Side-chain substitutions in a minibinder against a DUF1450 protein

The target, a DUF1450 domain-containing protein from Eubacteriales: MIYVCERCSNVNIEELKKVIPASELKLTCIAECWKYKDKAYGFFGDDFVVKDTEAEFIEAARAYLGK

The starting design, an 84-residue minibinder: SLRDEMMAVLEPVNDVTDKVVDKIKDPKILDKFMDKMSLAFQEAIKYEMSPLELLQKLERVRSENPELAQYVNEIINVVKSFLN

Predicted starting complex, target first:
């Protein structure tokens, strides 16, 4: 399961949905809006993940799910 | 799930934390507060903590970091509202 905040994770949800199944995506608060303002971040299962760019985050999410 | 329940608790907690961050003018205090809150919230999600467990963790942060106490108290007060 990939957890991202729709408001402040800095991840384009539509681009993320192109590479992961919708069943593996949860839009929810991660409580980091005030800390990682210029980074893409979320949870892969129970692991917090932060990347410098949206593209790096999306690729990491794809790799986590086995593609 | 318990993770989803903690994420719901953290939504208003995040809103208050964002406001508290705006109050902190000393960059060293700000960095430390953000680091301690970020770690606490990440662990609350990772370990699927109850609101009581999160409160206990925040009380420990407050006791170990007295220079943050006034700011951590604002976060504690929000978490307490989920305990009745």
């Amino acid at each position: 399961m990939i957890y991202v905040c729709e408001r402040c994770s800095n991840v384009n949800i539509e681009e993320l949905k192109k590479v992961i199944p919708a069943s593996e995506l949860k839009l929810t608060c991660i409580a980091e809006c005030w800390k990682y303002k210029d980074k893409a971040y979320g949870f892969f299962g129970d692991d917090f993940v932060v990347k410098d760019t949206e593209a790096e985050f999306i690729e990491a999410a794809r790799a986590y799910l086995g593609k | 799930s318990l993770r989803d329940e903690m994420m719901a608790v953290l939504e208003p907690v995040n809103d208050v934390t964002d406001k508290v961050v705006d109050k902190i003018k000393d960059p060293k205090i700000l960095d430390k507060f953000m680091d301690k809150m970020s770690l606490a919230f990440q662990e609350a999600i990772k370990y699927e903590m109850s609101p009581l467990e999160l409160l206990q963790k925040l009380e420990r942060v407050r006791s170990e970091n007295p220079e943050l106490a006034q700011y951590v108290n604002e976060i504690i007060n929000v978490v307490k509202s989920f305990l009745n």

The site combines target strand residues, including Tyr3, Lys26, Thr28, Phe43 and Phe48, with a loop running from Cys29 to Tyr36 and another carrying Asp46. Two binder helices lie against it, and both touch the target's Trp34.

All structures and changes in binding here come from computation, not experiment. Each mutant is made from, and compared with, the best design so far, called the reference.

Q: What is the expected binding outcome of T17F?

A: Probably much weaker binding. The binder's Thr17, in the first helix, rests against target Trp34. With phenylalanine there is no reliable model of the complex, perhaps because the ring needs more room than the tryptophan leaves.

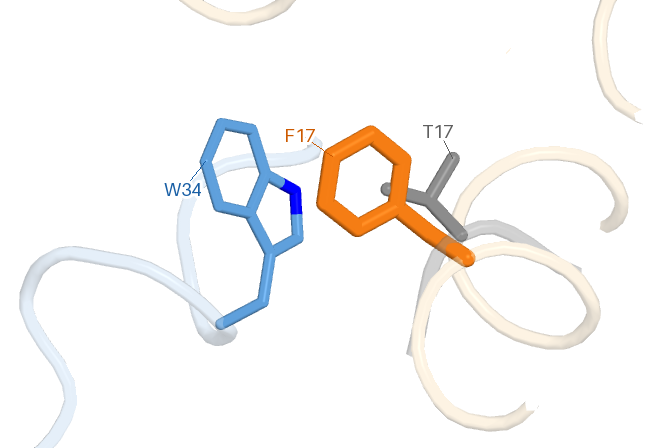
T17F beside target Trp34, with the old side chain gray, the new one orange and the target blue. In every panel, a dashed line is a polar contact in that particular model; the description keeps to bonds found in a majority of the models.

Q: True or false: D18L strengthens binding to the target.

A: False; predicted binding is essentially unchanged. The binder's Asp18, in the first helix, touches target Trp34, and leucine reaches Cys33 as well. Losses elsewhere, including the salt bridge from binder Asp15 to target Arg7, may offset that gain. The starting design remains the reference.

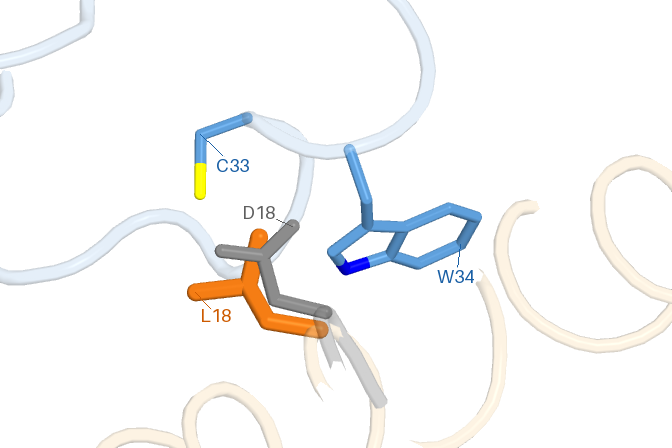
D18L with target Cys33 and Trp34.

Q: Is L10I+Q42N predicted to be the better binder?

A: No, it is predicted worse. In the binder's first helix, Leu10 sits against target Ala31, which isoleucine only grazes. In the second, Asn42 retains glutamine's contact with target Phe48. Binder Met7 also trades target Tyr3 and Thr28 for Cys29. Neither substitution can be blamed alone.

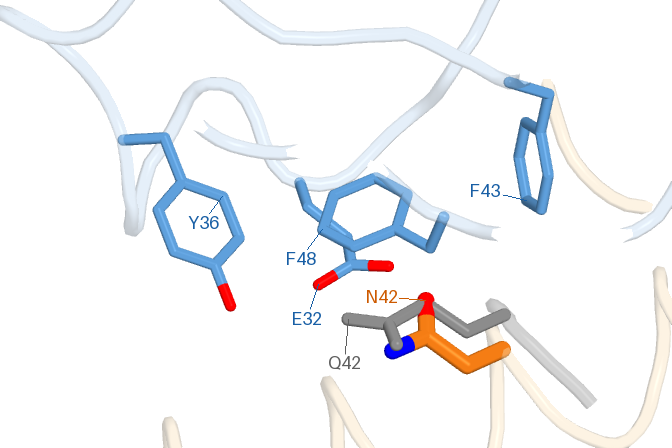
Q42N with target Glu32, Tyr36, Phe43 and Phe48.

Q: Should we expect R3K+M34K to keep, gain or lose binding?

A: It is expected to gain. The binder's Arg3 lies against target Tyr3 and Asp46; lysine keeps the former contact and forms a salt bridge with the aspartate. In the second helix, binder Lys34 covers target Trp34 as methionine does, and adds a hydrogen bond to its backbone. Binder Gln42 gains a hydrogen bond to target Glu32, although the salt bridges from binder Asp4 and Lys46 disappear. The substitutions share the credit, and both enter the reference.

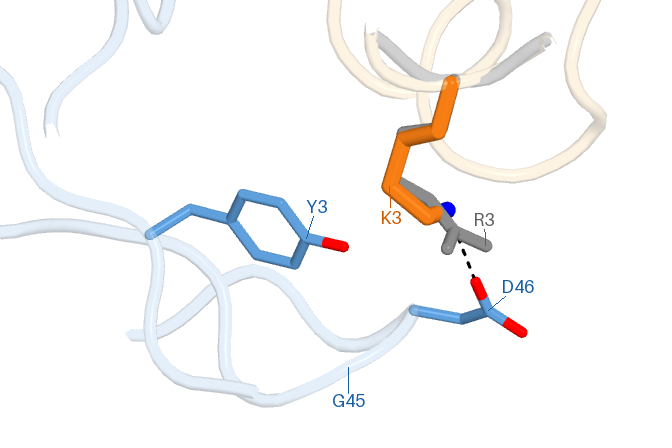
R3K with target Tyr3, Gly45 and Asp46.

Q: Does L10E strengthen binding?

A: No, predicted binding gets far weaker, and the binder cannot be placed with confidence. Its Leu10 meets the methyl group of target Ala31, where a carboxylate would presumably shed water without finding a partner.

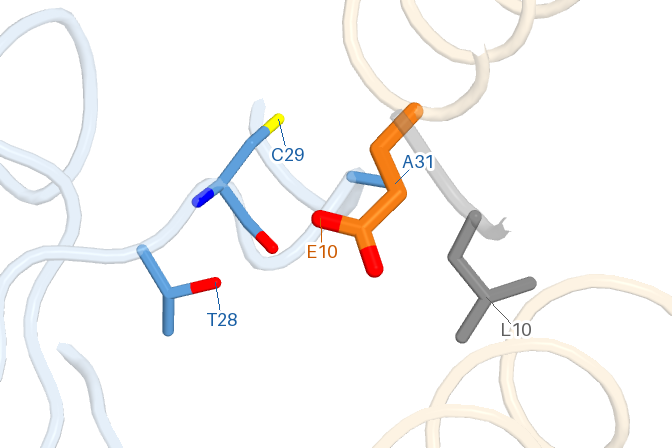
L10E with target Thr28, Cys29 and Ala31.

Q: Does L10M help or hurt?

A: It is predicted to hurt badly. Methionine still touches target Ala31, but hydrogen bonds from binder Asn14, Lys34 and Gln42 to that loop are lost. A nonpolar side chain seems insufficient here; leucine's shape may help seat the helices.

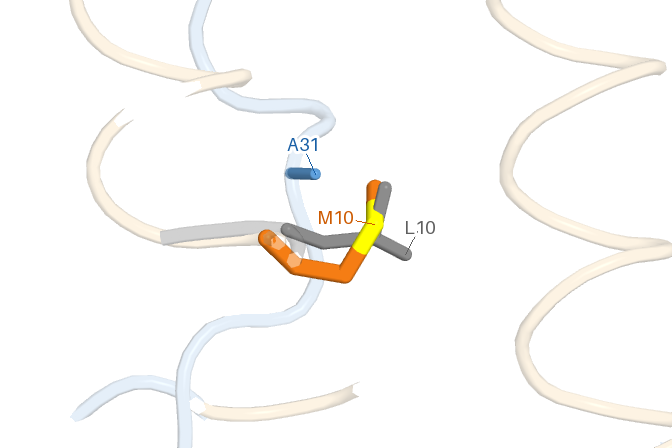
L10M with target Ala31.

Q: What outcome should we expect from K46E?

A: Probably diminished binding. The binder's Lys46, late in the second helix, only brushes target Asp46, and glutamate makes similarly faint contacts. These explain little, but repulsion from target Asp46 and Asp47 is plausible.

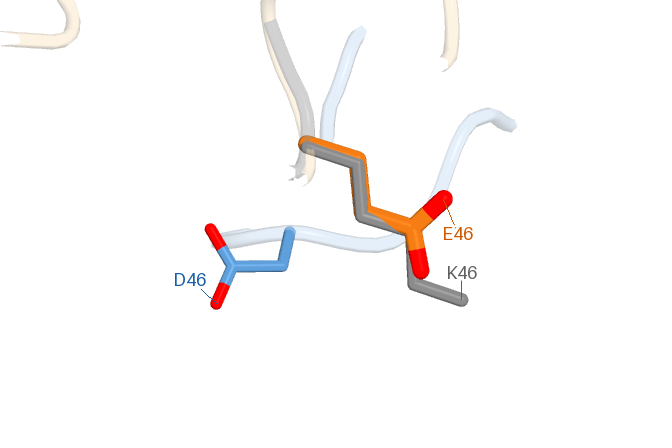
K46E with target Asp46.

Q: True or false: S38K improves binding.

A: False; predicted binding is much weaker, with no dependable bound arrangement. The binder's Ser38, in the second helix, hydrogen-bonds to target Glu32 while tucked against Trp34 and Lys35. Lysine might seem a good partner for the glutamate, but is probably too long for this space.

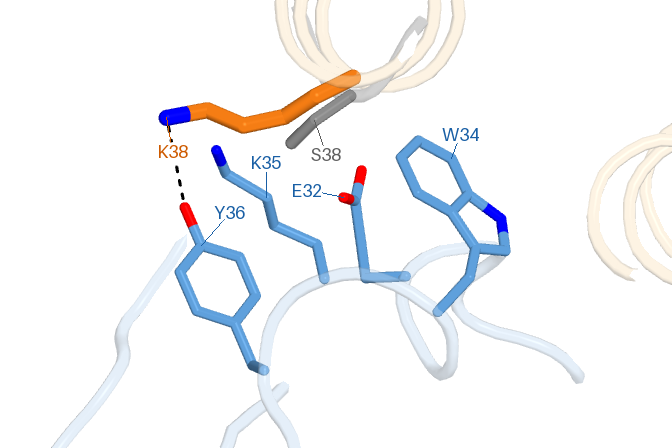
S38K with target Glu32, Trp34, Lys35 and Tyr36.

Q: Is the M7F mutant predicted to bind better?

A: Yes, it is predicted better. The binder's Met7, in the first helix, lies on target Tyr3 and Thr28. Phenylalanine keeps both and reaches target Phe43, suggesting that a broad ring suits this partly aromatic surface. Binder Asp4 also regains its salt bridge to target Lys26. M7F joins the reference.

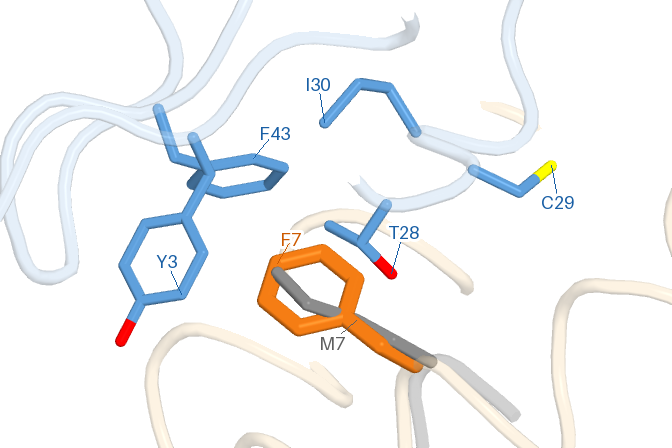
M7F with target Tyr3, Thr28, Cys29, Ile30 and Phe43.

Q: On this reference, is D18L expected to keep, gain or lose binding?

A: The prediction is a gain. The binder's Asp18 now scarcely reaches target Trp34, whereas leucine settles against both Cys33 and Trp34. This time nothing is lost elsewhere, which may explain why a previously neutral substitution helps in a new background. D18L is carried forward.

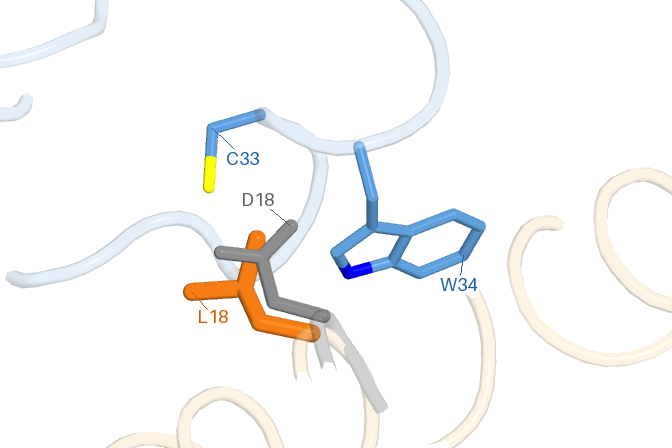
D18L with target Cys33 and Trp34.

Q: Does D4Y strengthen the binder's hold?

A: No, the modelled hold gets much weaker. Early in the first helix, binder Asp4 pairs with target Lys26. Tyrosine gives up that salt bridge to lean on target Tyr3, while binder Gln42 loses target Glu32 and Phe43. An earlier reference manages without the bridge, so the added bulk may matter too.

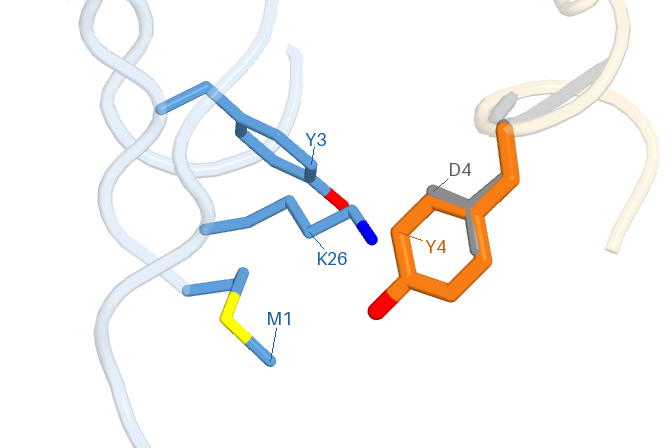
D4Y with target Met1, Tyr3 and Lys26.

Q: Does D35A help or hurt?

A: Neither, by prediction. The binder's Asp35, in the second helix, forms a salt bridge with target Lys35, which alanine hardly reaches. The pair apparently contributes little, as is common when water competes for the charges. The reference keeps Asp35.

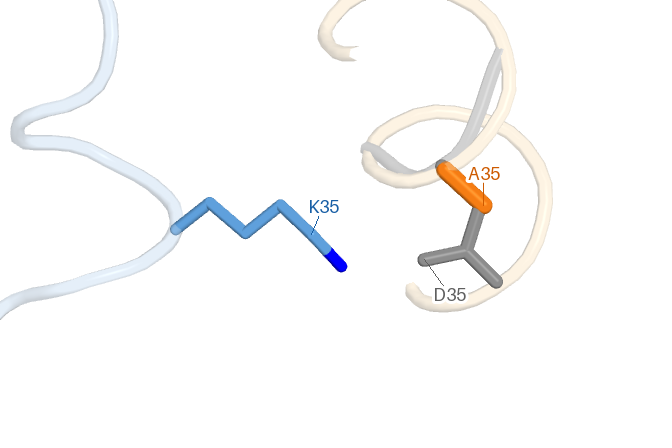
D35A with target Lys35.

Q: What is the expected effect of K34F?

A: Probably a large loss of binding. Phenylalanine contacts target Trp34 and Lys35, but its ring cannot replace the hydrogen bond from binder Lys34 to the target backbone. Binder Val21 also leaves the tryptophan, suggesting that the ring disturbs the packing around it.

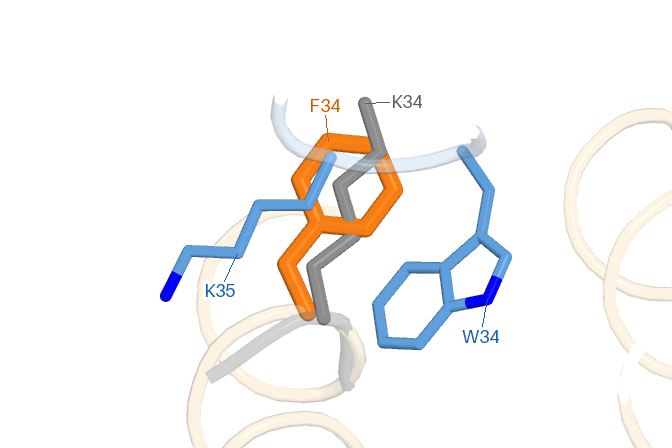
K34F with target Trp34 and Lys35.

Q: True or false: K34P strengthens binding.

A: False; computed binding gets weaker. Proline still touches target Trp34, but the backbone hydrogen bond goes, and binder Leu18 loses target Cys33. Proline may also distort the helix. Both replacements of Lys34 point toward a useful role for its polar tip.

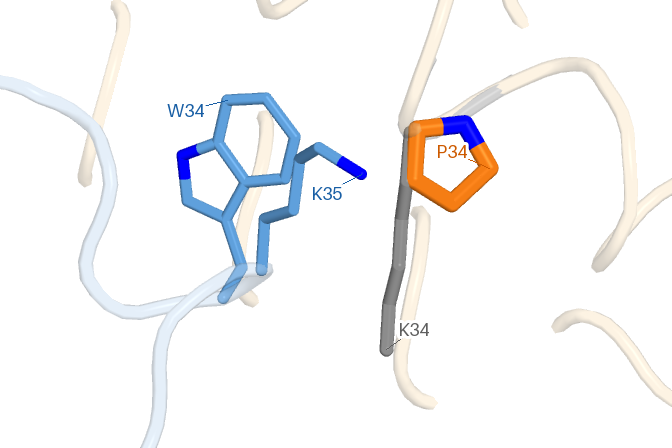
K34P with target Trp34 and Lys35.

Q: Is N14F+T17L predicted to be the better binder?

A: No, it is predicted far worse, and no trustworthy complex emerges. In the first helix, binder Asn14 fits against target Cys29 and Ala31 and hydrogen-bonds to Trp34, which binder Thr17 also touches. Crowding and the loss of that bond are plausible causes, though we cannot separate the substitutions.

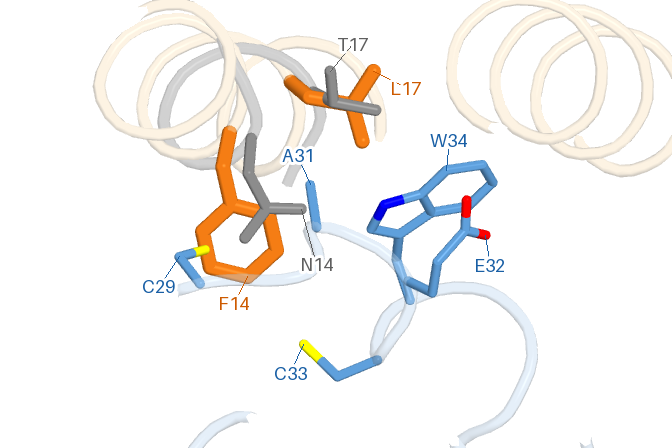
N14F+T17L with target Cys29, Ala31, Glu32, Cys33 and Trp34.

Q: Would you expect I45Y to keep, gain or lose binding?

A: It is predicted to lose a great deal. Tyrosine, like binder Ile45 in the second helix, touches target Phe43. However, binder Gln42 loses target Glu32 and Phe43, and the distant binder Val21 loses target Trp34. The larger side chain may tilt the binder.

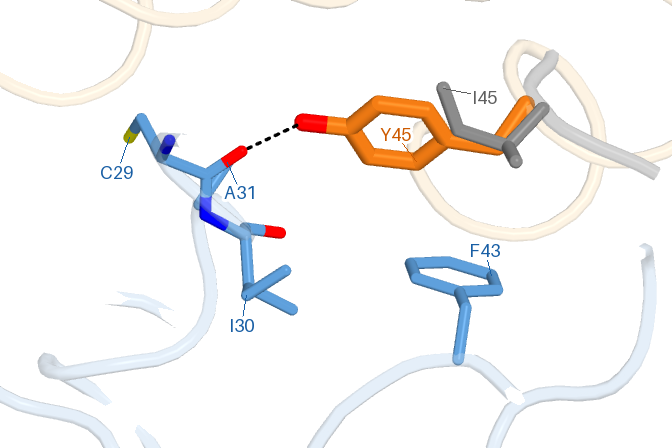
I45Y with target Cys29, Ile30, Ala31 and Phe43.

Q: Does M37I+K46H strengthen binding?

A: No, predicted binding stays about the same. In the second helix, binder Ile37 preserves methionine's contact with target Trp34. Binder His46 hydrogen-bonds to target Asp47 and the backbone of Asp46, residues that lysine only skims. Binder Gln42 again loses target Glu32 and Phe43, possibly cancelling the gain. The reference stands.

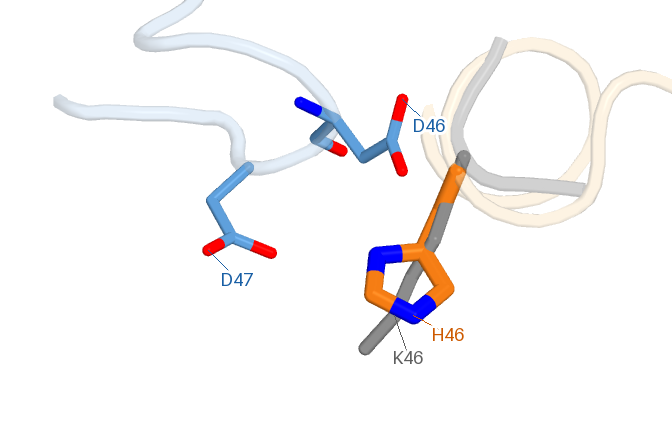
K46H with target Asp46 and Asp47.

The best design carries R3K+M7F+D18L+M34K. Its interface is confidently modelled, and it is predicted to bind far better than the starting design.

Its sequence: SLKDEMFAVLEPVNDVTLKVVDKIKDPKILDKFKDKMSLAFQEAIKYEMSPLELLQKLERVRSENPELAQYVNEIINVVKSFLN

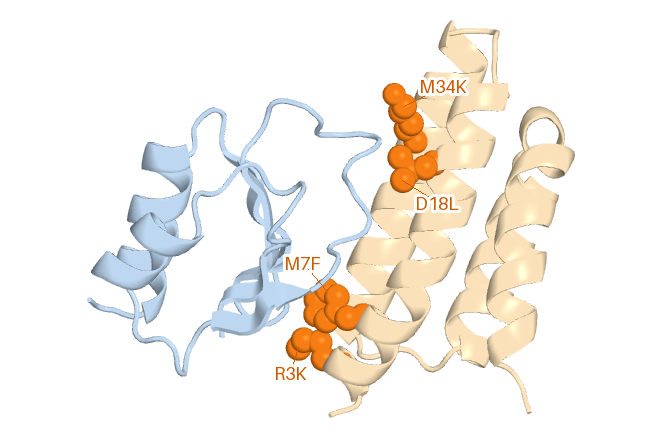
The final complex, with the target pale blue, the binder pale orange and the side chains of R3K+M7F+D18L+M34K as orange spheres.

So what does this target want? The predictions favor a close fit around its Trp34, supplied by binder Thr17, Leu18, Val21, Met37 and Phe41, with hydrogen bonds to that loop from binder Asn14, Lys34, Ser38 and Gln42. They also favor a phenylalanine at binder position 7 over the target's strands, leucine at 10 against target Ala31, and isoleucine at 45 against target Phe43. Among the charges, the preferred design pairs binder Lys3 with target Asp46 and binder Asp4 with target Lys26, while the salt bridge from binder Asp35 appears dispensable.

On the binder, the predictions argue against bulky replacements around positions 14, 17 and 38, tyrosine at 4 or 45, and phenylalanine or proline at 34. They also disfavor an acidic side chain at 10 or 46, and at position 10 even a change as mild as methionine.